Swaps in a nanobody designed against a Stappiaceae DUF3291 protein

The target was a DUF3291 domain-containing protein from Stappiaceae, with the sequence: MARYHVSVTGLRLKSWFHVVLFWRHAMPSYNQAREAEGNVLTDVLKREGVHHTLTVWESETAMKRFLYRGAHRKAIKTFPRIATGTTWSYGSDEIPSWPEALAQLEKHGRTYTAPG

The starting nanobody, numbered sequentially along its chain, was: QVQLVESGGGVVQTGDSLMLSCTVSGHSFSTDVAGWFRQTPRKQREFVAAITNNGRATIYGNSVKGRFTVSRDNAKNMVYLRMNSLKPEDTAVYFCAVTILGLYSAQYPDGINYWGQGTQVTVSS

A model of the two together, with the target as the first chain:
Amino acid sequence: MARYHVSVTGLRLKSWFHVVLFWRHAMPSYNQAREAEGNVLTDVLKREGVHHTLTVWESETAMKRFLYRGAHRKAIKTFPRIATGTTWSYGSDEIPSWPEALAQLEKHGRTYTAPG
Amino acid sequence: QVQLVESGGGVVQTGDSLMLSCTVSGHSFSTDVAGWFRQTPRKQREFVAAITNNGRATIYGNSVKGRFTVSRDNAKNMVYLRMNSLKPEDTAVYFCAVTILGLYSAQYPDGINYWGQGTQVTVSS
């Protein structure tokens, strides 16, 4: 059984003028995640125009409690309309470095699409 | 208004240990990533260590990894740096730093929102 559940996402805005709407949802979602029960790490990195998010959780259950609540619930409905990208989650015995998490996303990432 | 005040600096011998403290006031410290930088004359500030708001993840500069430990006490609004096995090369002014950004950004001076005034650590041969 893996010690941690890791989620890594990369989003590229469809147009520059979405940047305000993006941060209106991204900042509250970031704060929600890093304050959530069972969160070990919440970090962000922008690289080559892609907004990356890395979250590490004590369990997949802890992550799922976060996903569909509060600011993040609204964000997952909004982001697919203004951004494209990929996401991946996996079990890990270690807290990954950014290079390690980005390699996982590159190799295994699934298209980030609107729910439903 | 956020203010950061370091303490615990001083003169020690090679091989000694020393603990720095930083008191953060002016808002809720528990929401920030906190860390330490150091600077010698004529050089850029060097990243030393950072710790997430919840204390569960840390990152260290390569030159201090294994010797220094960053920790925090959110109830007291304090961040600490325990420095073991000190070397003359560790001589510097040490700055407390906090950011509302993540652990990655905390490694770079441009990612820091608030700085302390610094405390001198001098390690004698």

All structures and effects described here came from computation, not from experiment.

Swapping R to Y at position 56, in CDR2, seemed to diminish predicted affinity sharply. The binder's R56 had packed against the target's V40 and E58 and formed a salt bridge with E58. Tyrosine is uncharged and cannot replace that pairing, a likely cost, although the mutant gave no reliable bound structure to inspect.

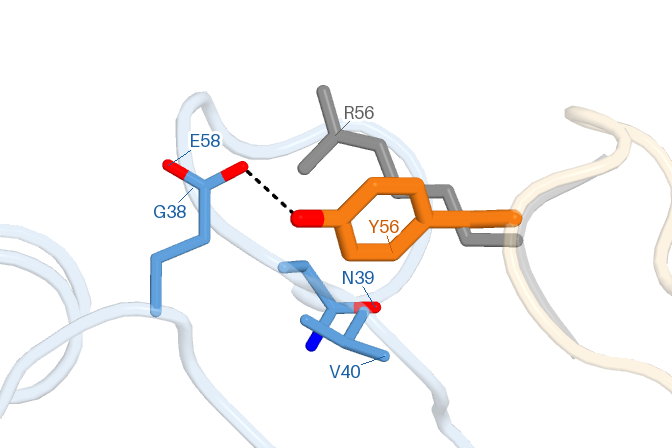
R to Y at position 56 near target V40 and E58, with the old side chain gray, the new one orange and target residues blue. Dashes in these pictures mark polar contacts in a single prediction; the description keeps to bonds found in a majority of the models.

A swap of D to L at position 32, in CDR1, improved predicted affinity for the target. Both side chains only grazed the target's R34, so the contacts did not explain the gain. L32 was carried forward in the parent sequence.

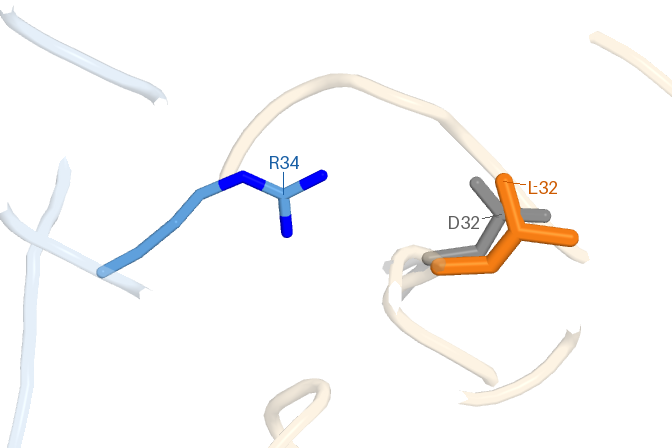
D to L at position 32, with target R34.

Predicted affinity for the mutant with T to D at position 31, N to T at position 54 and Y to F at position 104 went down steeply. The backbones of binder T31 and Y104 had hydrogen-bonded to target R34 and D43, while N54 bonded to the backbone of target N39. Y104, in CDR3, had also rested against target L45 and W98. Phenylalanine keeps the ring but lacks the hydroxyl, and threonine has less reach than asparagine. With no dependable model of the complex, no single swap could be blamed.

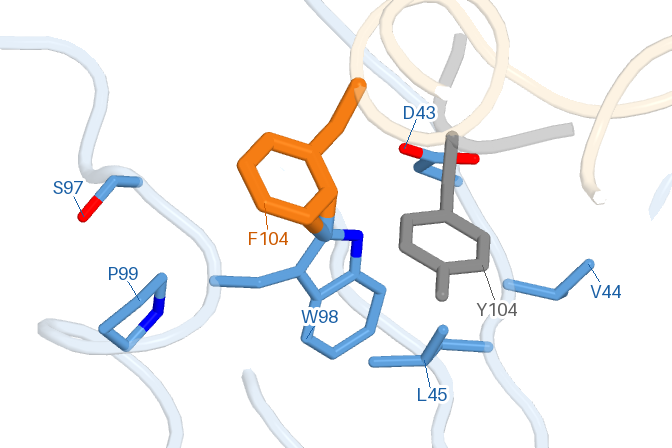
Y to F at position 104, with target D43, L45 and W98.

With I to V at position 100 and G to N at position 102, the parent sequence remained by far the better predicted binder. Both CDR3 residues had hydrogen-bonded through their backbones to the target's Y30, and the mutant could not be placed with confidence. Glycine permits backbone shapes and close approaches that larger residues often cannot, so its loss was a plausible cause, though untested on its own here.

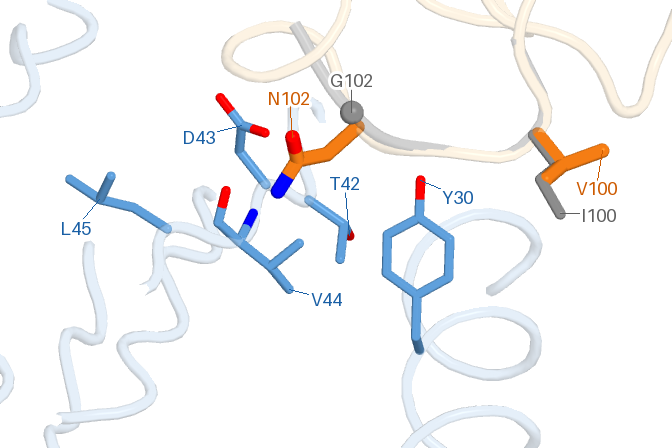
I to V at position 100 and G to N at position 102, laid onto the parent's pose near target Y30 and D43.

When N to Y at position 53, I to L at position 100 and L to S at position 103 were introduced, modelled binding weakened greatly. In this parent, binder N53 only brushed target R34, I100 made its backbone bond to target Y30, and L103 packed on target L41 while its backbone bonded to D43. Serine would give up most of that hydrophobic contact, but the bound structure was too uncertain to separate the effects.

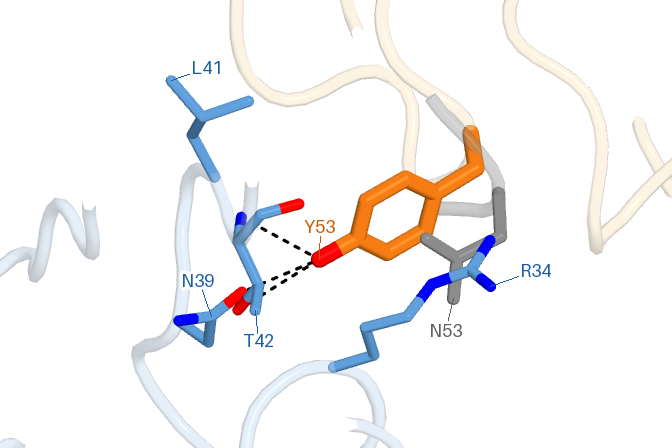
N to Y at position 53, with target R34, N39 and L41.

Swapping T to S at position 31 and T to N at position 52 seemed to enhance predicted affinity. Binder S31 kept the backbone bond to target R34. In CDR2, T52 had scarcely reached the target's V40 and L41, whereas N52 hydrogen-bonded to the V40 backbone and packed on L41. Asparagine's longer reach and amide group offered a reasonable explanation, though neither swap was tried alone. Both entered the parent sequence.

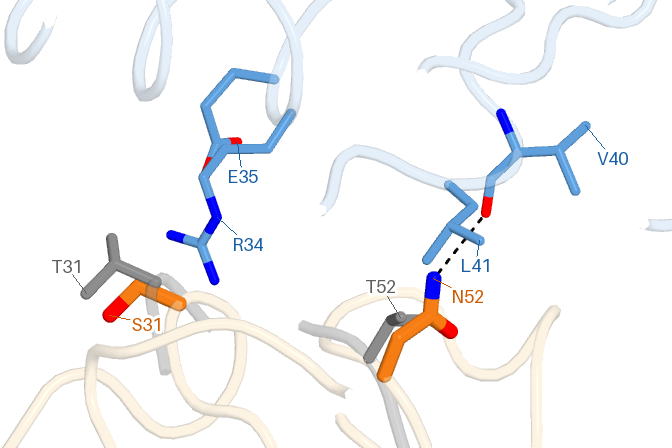
T to S at position 31 and T to N at position 52, with target R34, V40 and L41.

A swap of A to L at position 57, in CDR2, greatly weakened predicted affinity. The methyl group of binder A57 had packed against the target's L41, and the mutant had no credible bound pose. Leucine is also hydrophobic but much bulkier, which suggested that there was little spare room at this spot.

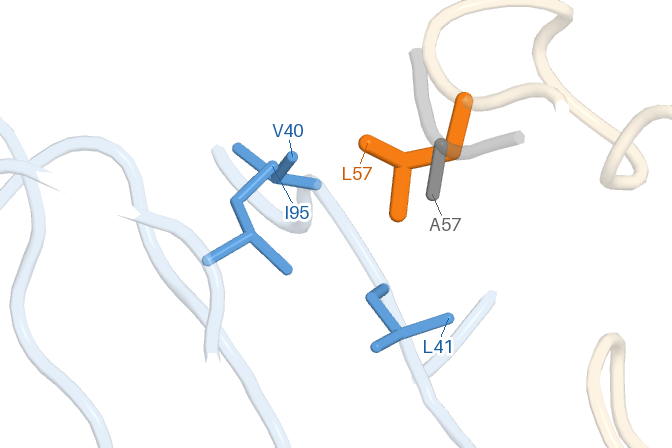
A to L at position 57, with target V40, L41 and I95.

Predicted affinity for the mutant with R to H at position 56 went down. Binder H56 still packed on target V40 but lost both the packing and the salt bridge with E58, and binder L103 no longer packed on target L41. Histidine is shorter than arginine and mostly neutral. Together with the tyrosine result, this pointed to a preference for a long, positively charged side chain.

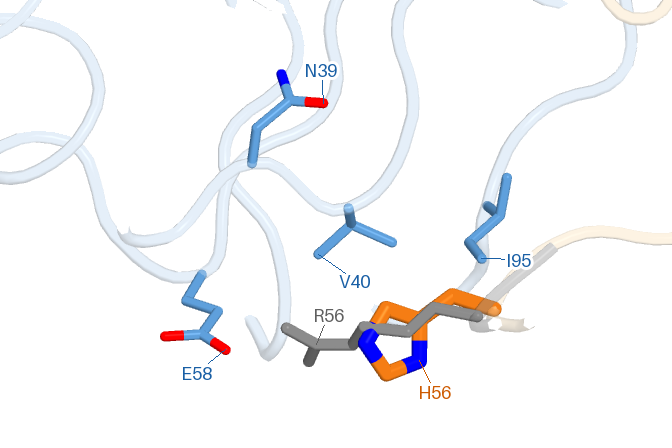
R to H at position 56, with target V40 and E58.

With N to L at position 53 and N to R at position 54, the parent sequence stayed well ahead in predicted binding. Binder N53 had packed on target R34, and N54 had hydrogen-bonded to the backbones of target N39 and V40. Leucine has no polar group and arginine is much longer than asparagine, so either might have disturbed CDR2. No trustworthy complex emerged to decide between them.

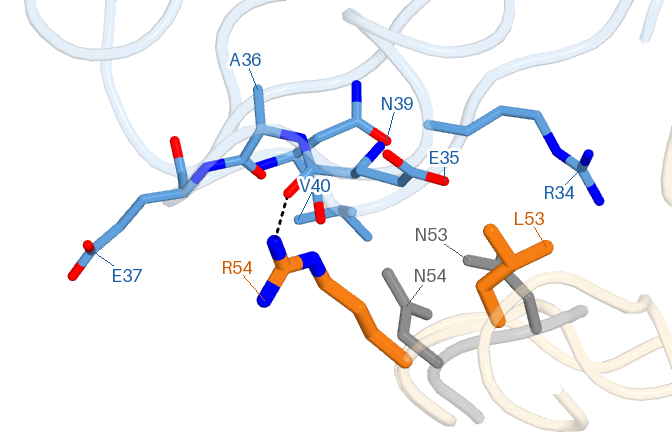
N to L at position 53 and N to R at position 54, with target R34, N39 and V40.

When V to T at position 33 and N to I at position 54 were introduced, modelled binding stayed about the same. Binder V33, in CDR1, had made no consistent contact, and T33 just grazed target R34. I54 traded asparagine's hydrogen bonds for hydrophobic packing on target V40. Binder I100 regained a backbone bond to target Y30 that this parent lacked, while R56 stopped packing on target E58. Gains and losses may have cancelled, and the parent sequence was retained.

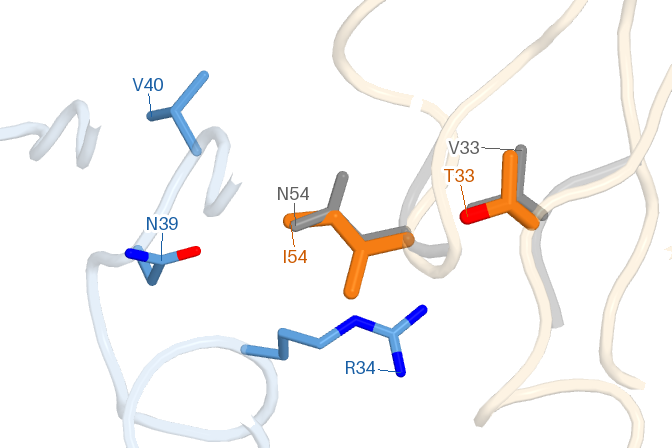
V to T at position 33 and N to I at position 54, with target R34, N39 and V40.

Swapping V to T at position 33, L to K at position 101 and S to A at position 105 seemed to enhance predicted affinity. Binder T33 again grazed target R34. In CDR3, L101 had lightly touched target Y30 and K101 lightly touched both Y30 and R34, while position 105 had no lasting contact in either form. These marginal contacts explained little. The backbone bond from binder I100 to Y30 returned, as in the previous T33 mutant, hinting at an indirect effect on the loop, but no swap could be credited individually. All three joined the parent sequence.

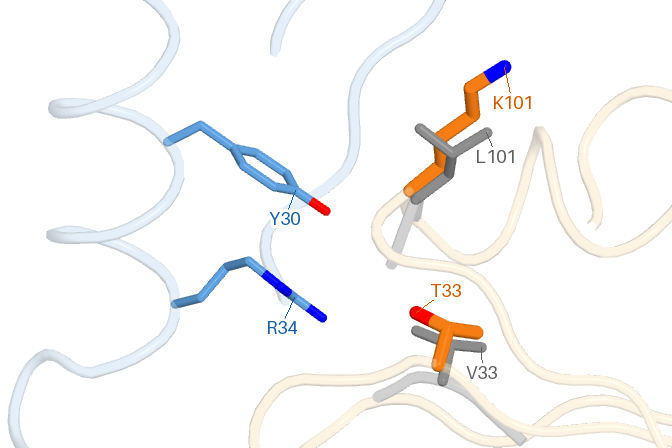
V to T at position 33 and L to K at position 101, with target Y30 and R34.

Swaps of N to Y at position 53 and I to Y at position 100 severely weakened predicted affinity. Binder Y53 still packed on target R34 but exchanged the hydrogen bond to its backbone for one to N39. Binder Y100 and G102 lost their bonds to target Y30, and Y104 lost its hold on target D43 and L45. New contacts, from binder R56 to the target's N39 backbone and from Y104 to target S97, did not compensate. The added bulk may have shifted CDR3 out of place.

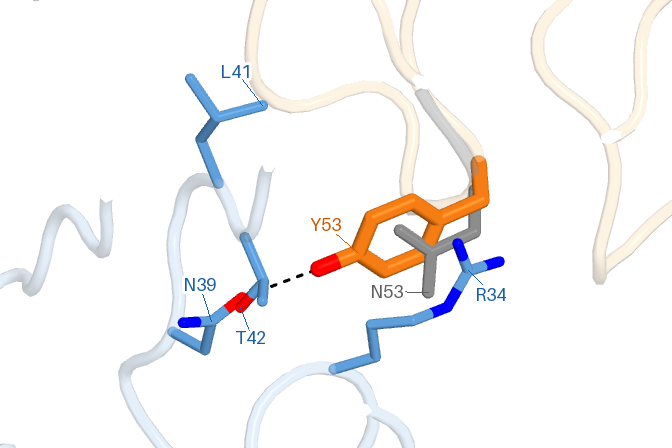
N to Y at position 53, with target R34 and N39.

Predicted affinity for the mutant with N to Q at position 52, N to Y at position 53 and R to N at position 56 fell sharply, and no reliable pose was found. Binder N52 and N53 had bonded to the backbones of target V40 and R34, and larger side chains may not have fitted that geometry. Asparagine at 56 also removed the charge that paired with target E58. The individual costs remained unknown.

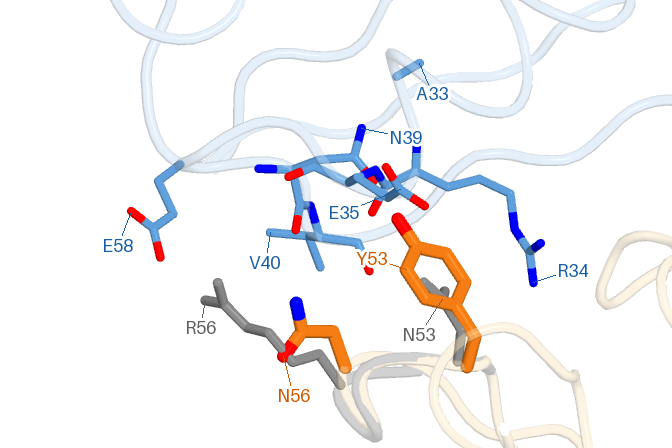
N to Y at position 53 and R to N at position 56, laid onto the parent's pose near target R34, V40 and E58.

With L to G at position 103 and Y to P at position 104, the parent sequence was much the stronger predicted binder. These binder residues had covered target L41, L45 and W98, and both had backbone bonds to target D43. Glycine has no side chain to pack, and proline lacks both an aromatic ring and a backbone NH. Either loss could explain why the mutant had no convincing placement.

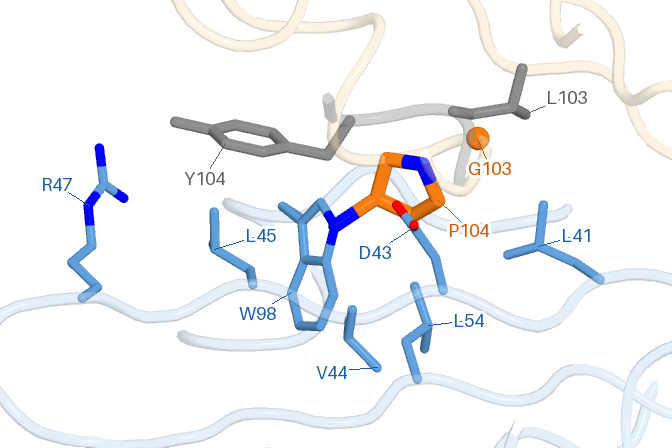
L to G at position 103 and Y to P at position 104, with target L41, D43, L45 and W98.

When L to Y at position 32 and L to I at position 103 were introduced, modelled binding weakened. Binder Y32 grazed target R34 as leucine had. I103, however, made only faint contact with target L41 and D43, losing the packing and the backbone bond. Binder Y104 left target L45 for packing on D43 and a bond to the P96 backbone, while R56 stopped packing on target E58 and bonded to the N39 backbone. Isoleucine branches closer to the main chain than leucine and may have fitted poorly, although that swap was not isolated.

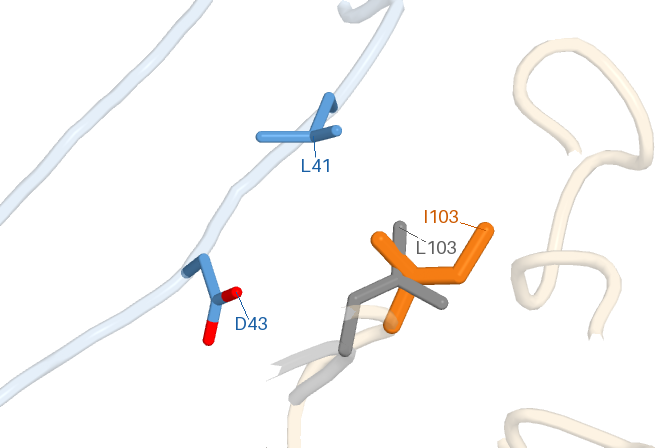
L to I at position 103, with target L41 and D43.

Swapping S to V at position 31 and N to H at position 52 seemed to diminish predicted affinity greatly, leaving no dependable bound structure. Binder S31 had made a backbone bond to target R34, and N52 had engaged target V40 and L41. Histidine's ring may have been unable to reproduce the amide's bond to the V40 backbone, but valine could also have contributed.

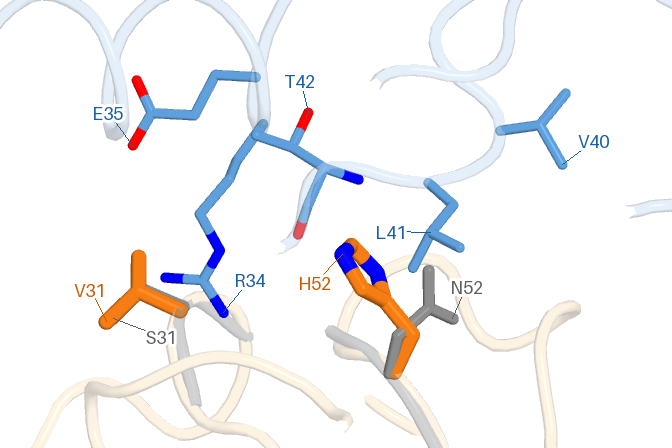
S to V at position 31 and N to H at position 52, laid onto the parent's pose near target R34, V40 and L41.

A swap of G to K at position 102 greatly weakened predicted affinity. Binder G102 had hydrogen-bonded through its backbone to target Y30, and the mutant could not be positioned reliably. As with the earlier mutant carrying asparagine here, a side chain may have crowded the target or distorted the loop.

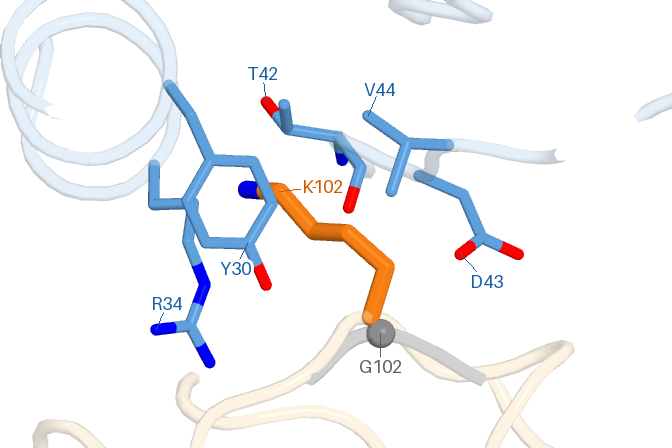
G to K at position 102, laid onto the parent's pose near target Y30, R34 and D43.

The best design carried T to S at position 31, D to L at 32, V to T at 33, T to N at 52, L to K at 101 and S to A at 105. It was predicted to bind far better than the starting nanobody, with a confidently modelled interface. Its sequence was: QVQLVESGGGVVQTGDSLMLSCTVSGHSFSSLTAGWFRQTPRKQREFVAAINNNGRATIYGNSVKGRFTVSRDNAKNMVYLRMNSLKPEDTAVYFCAVTIKGLYAAQYPDGINYWGQGTQVTVSS

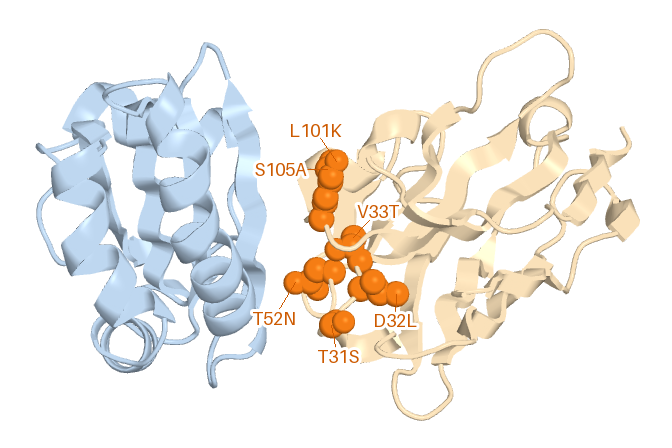
The final complex, with the target pale blue, the binder pale orange and side chains that differ from the start as orange spheres.

For this target, the predictions favored a CDR2 with compact amides at 52 and 53 to bond to the target's V40 and R34 backbones, arginine at 56 to pair with target E58, and a small side chain at 57 against target L41. Asparagine at 54 bonded to the target's N39 backbone, though isoleucine was tolerated alongside T33. In CDR3 they favored isoleucine at 100 and glycine at 102, with backbones bonded to target Y30, then leucine at 103 and tyrosine at 104 to cover target L41, L45 and W98 while their backbones bonded to D43. In CDR1, serine or threonine at 31 supported a backbone bond to target R34, and leucine outdid aspartate at 32 for unclear reasons. The clearest things to avoid were losing the charge at 56 and adding bulk at 57 or 102. Mutants with tyrosine at 53 or replacements at 100, 103 or 104 also fared poorly, although those swaps were only ever tested in combination.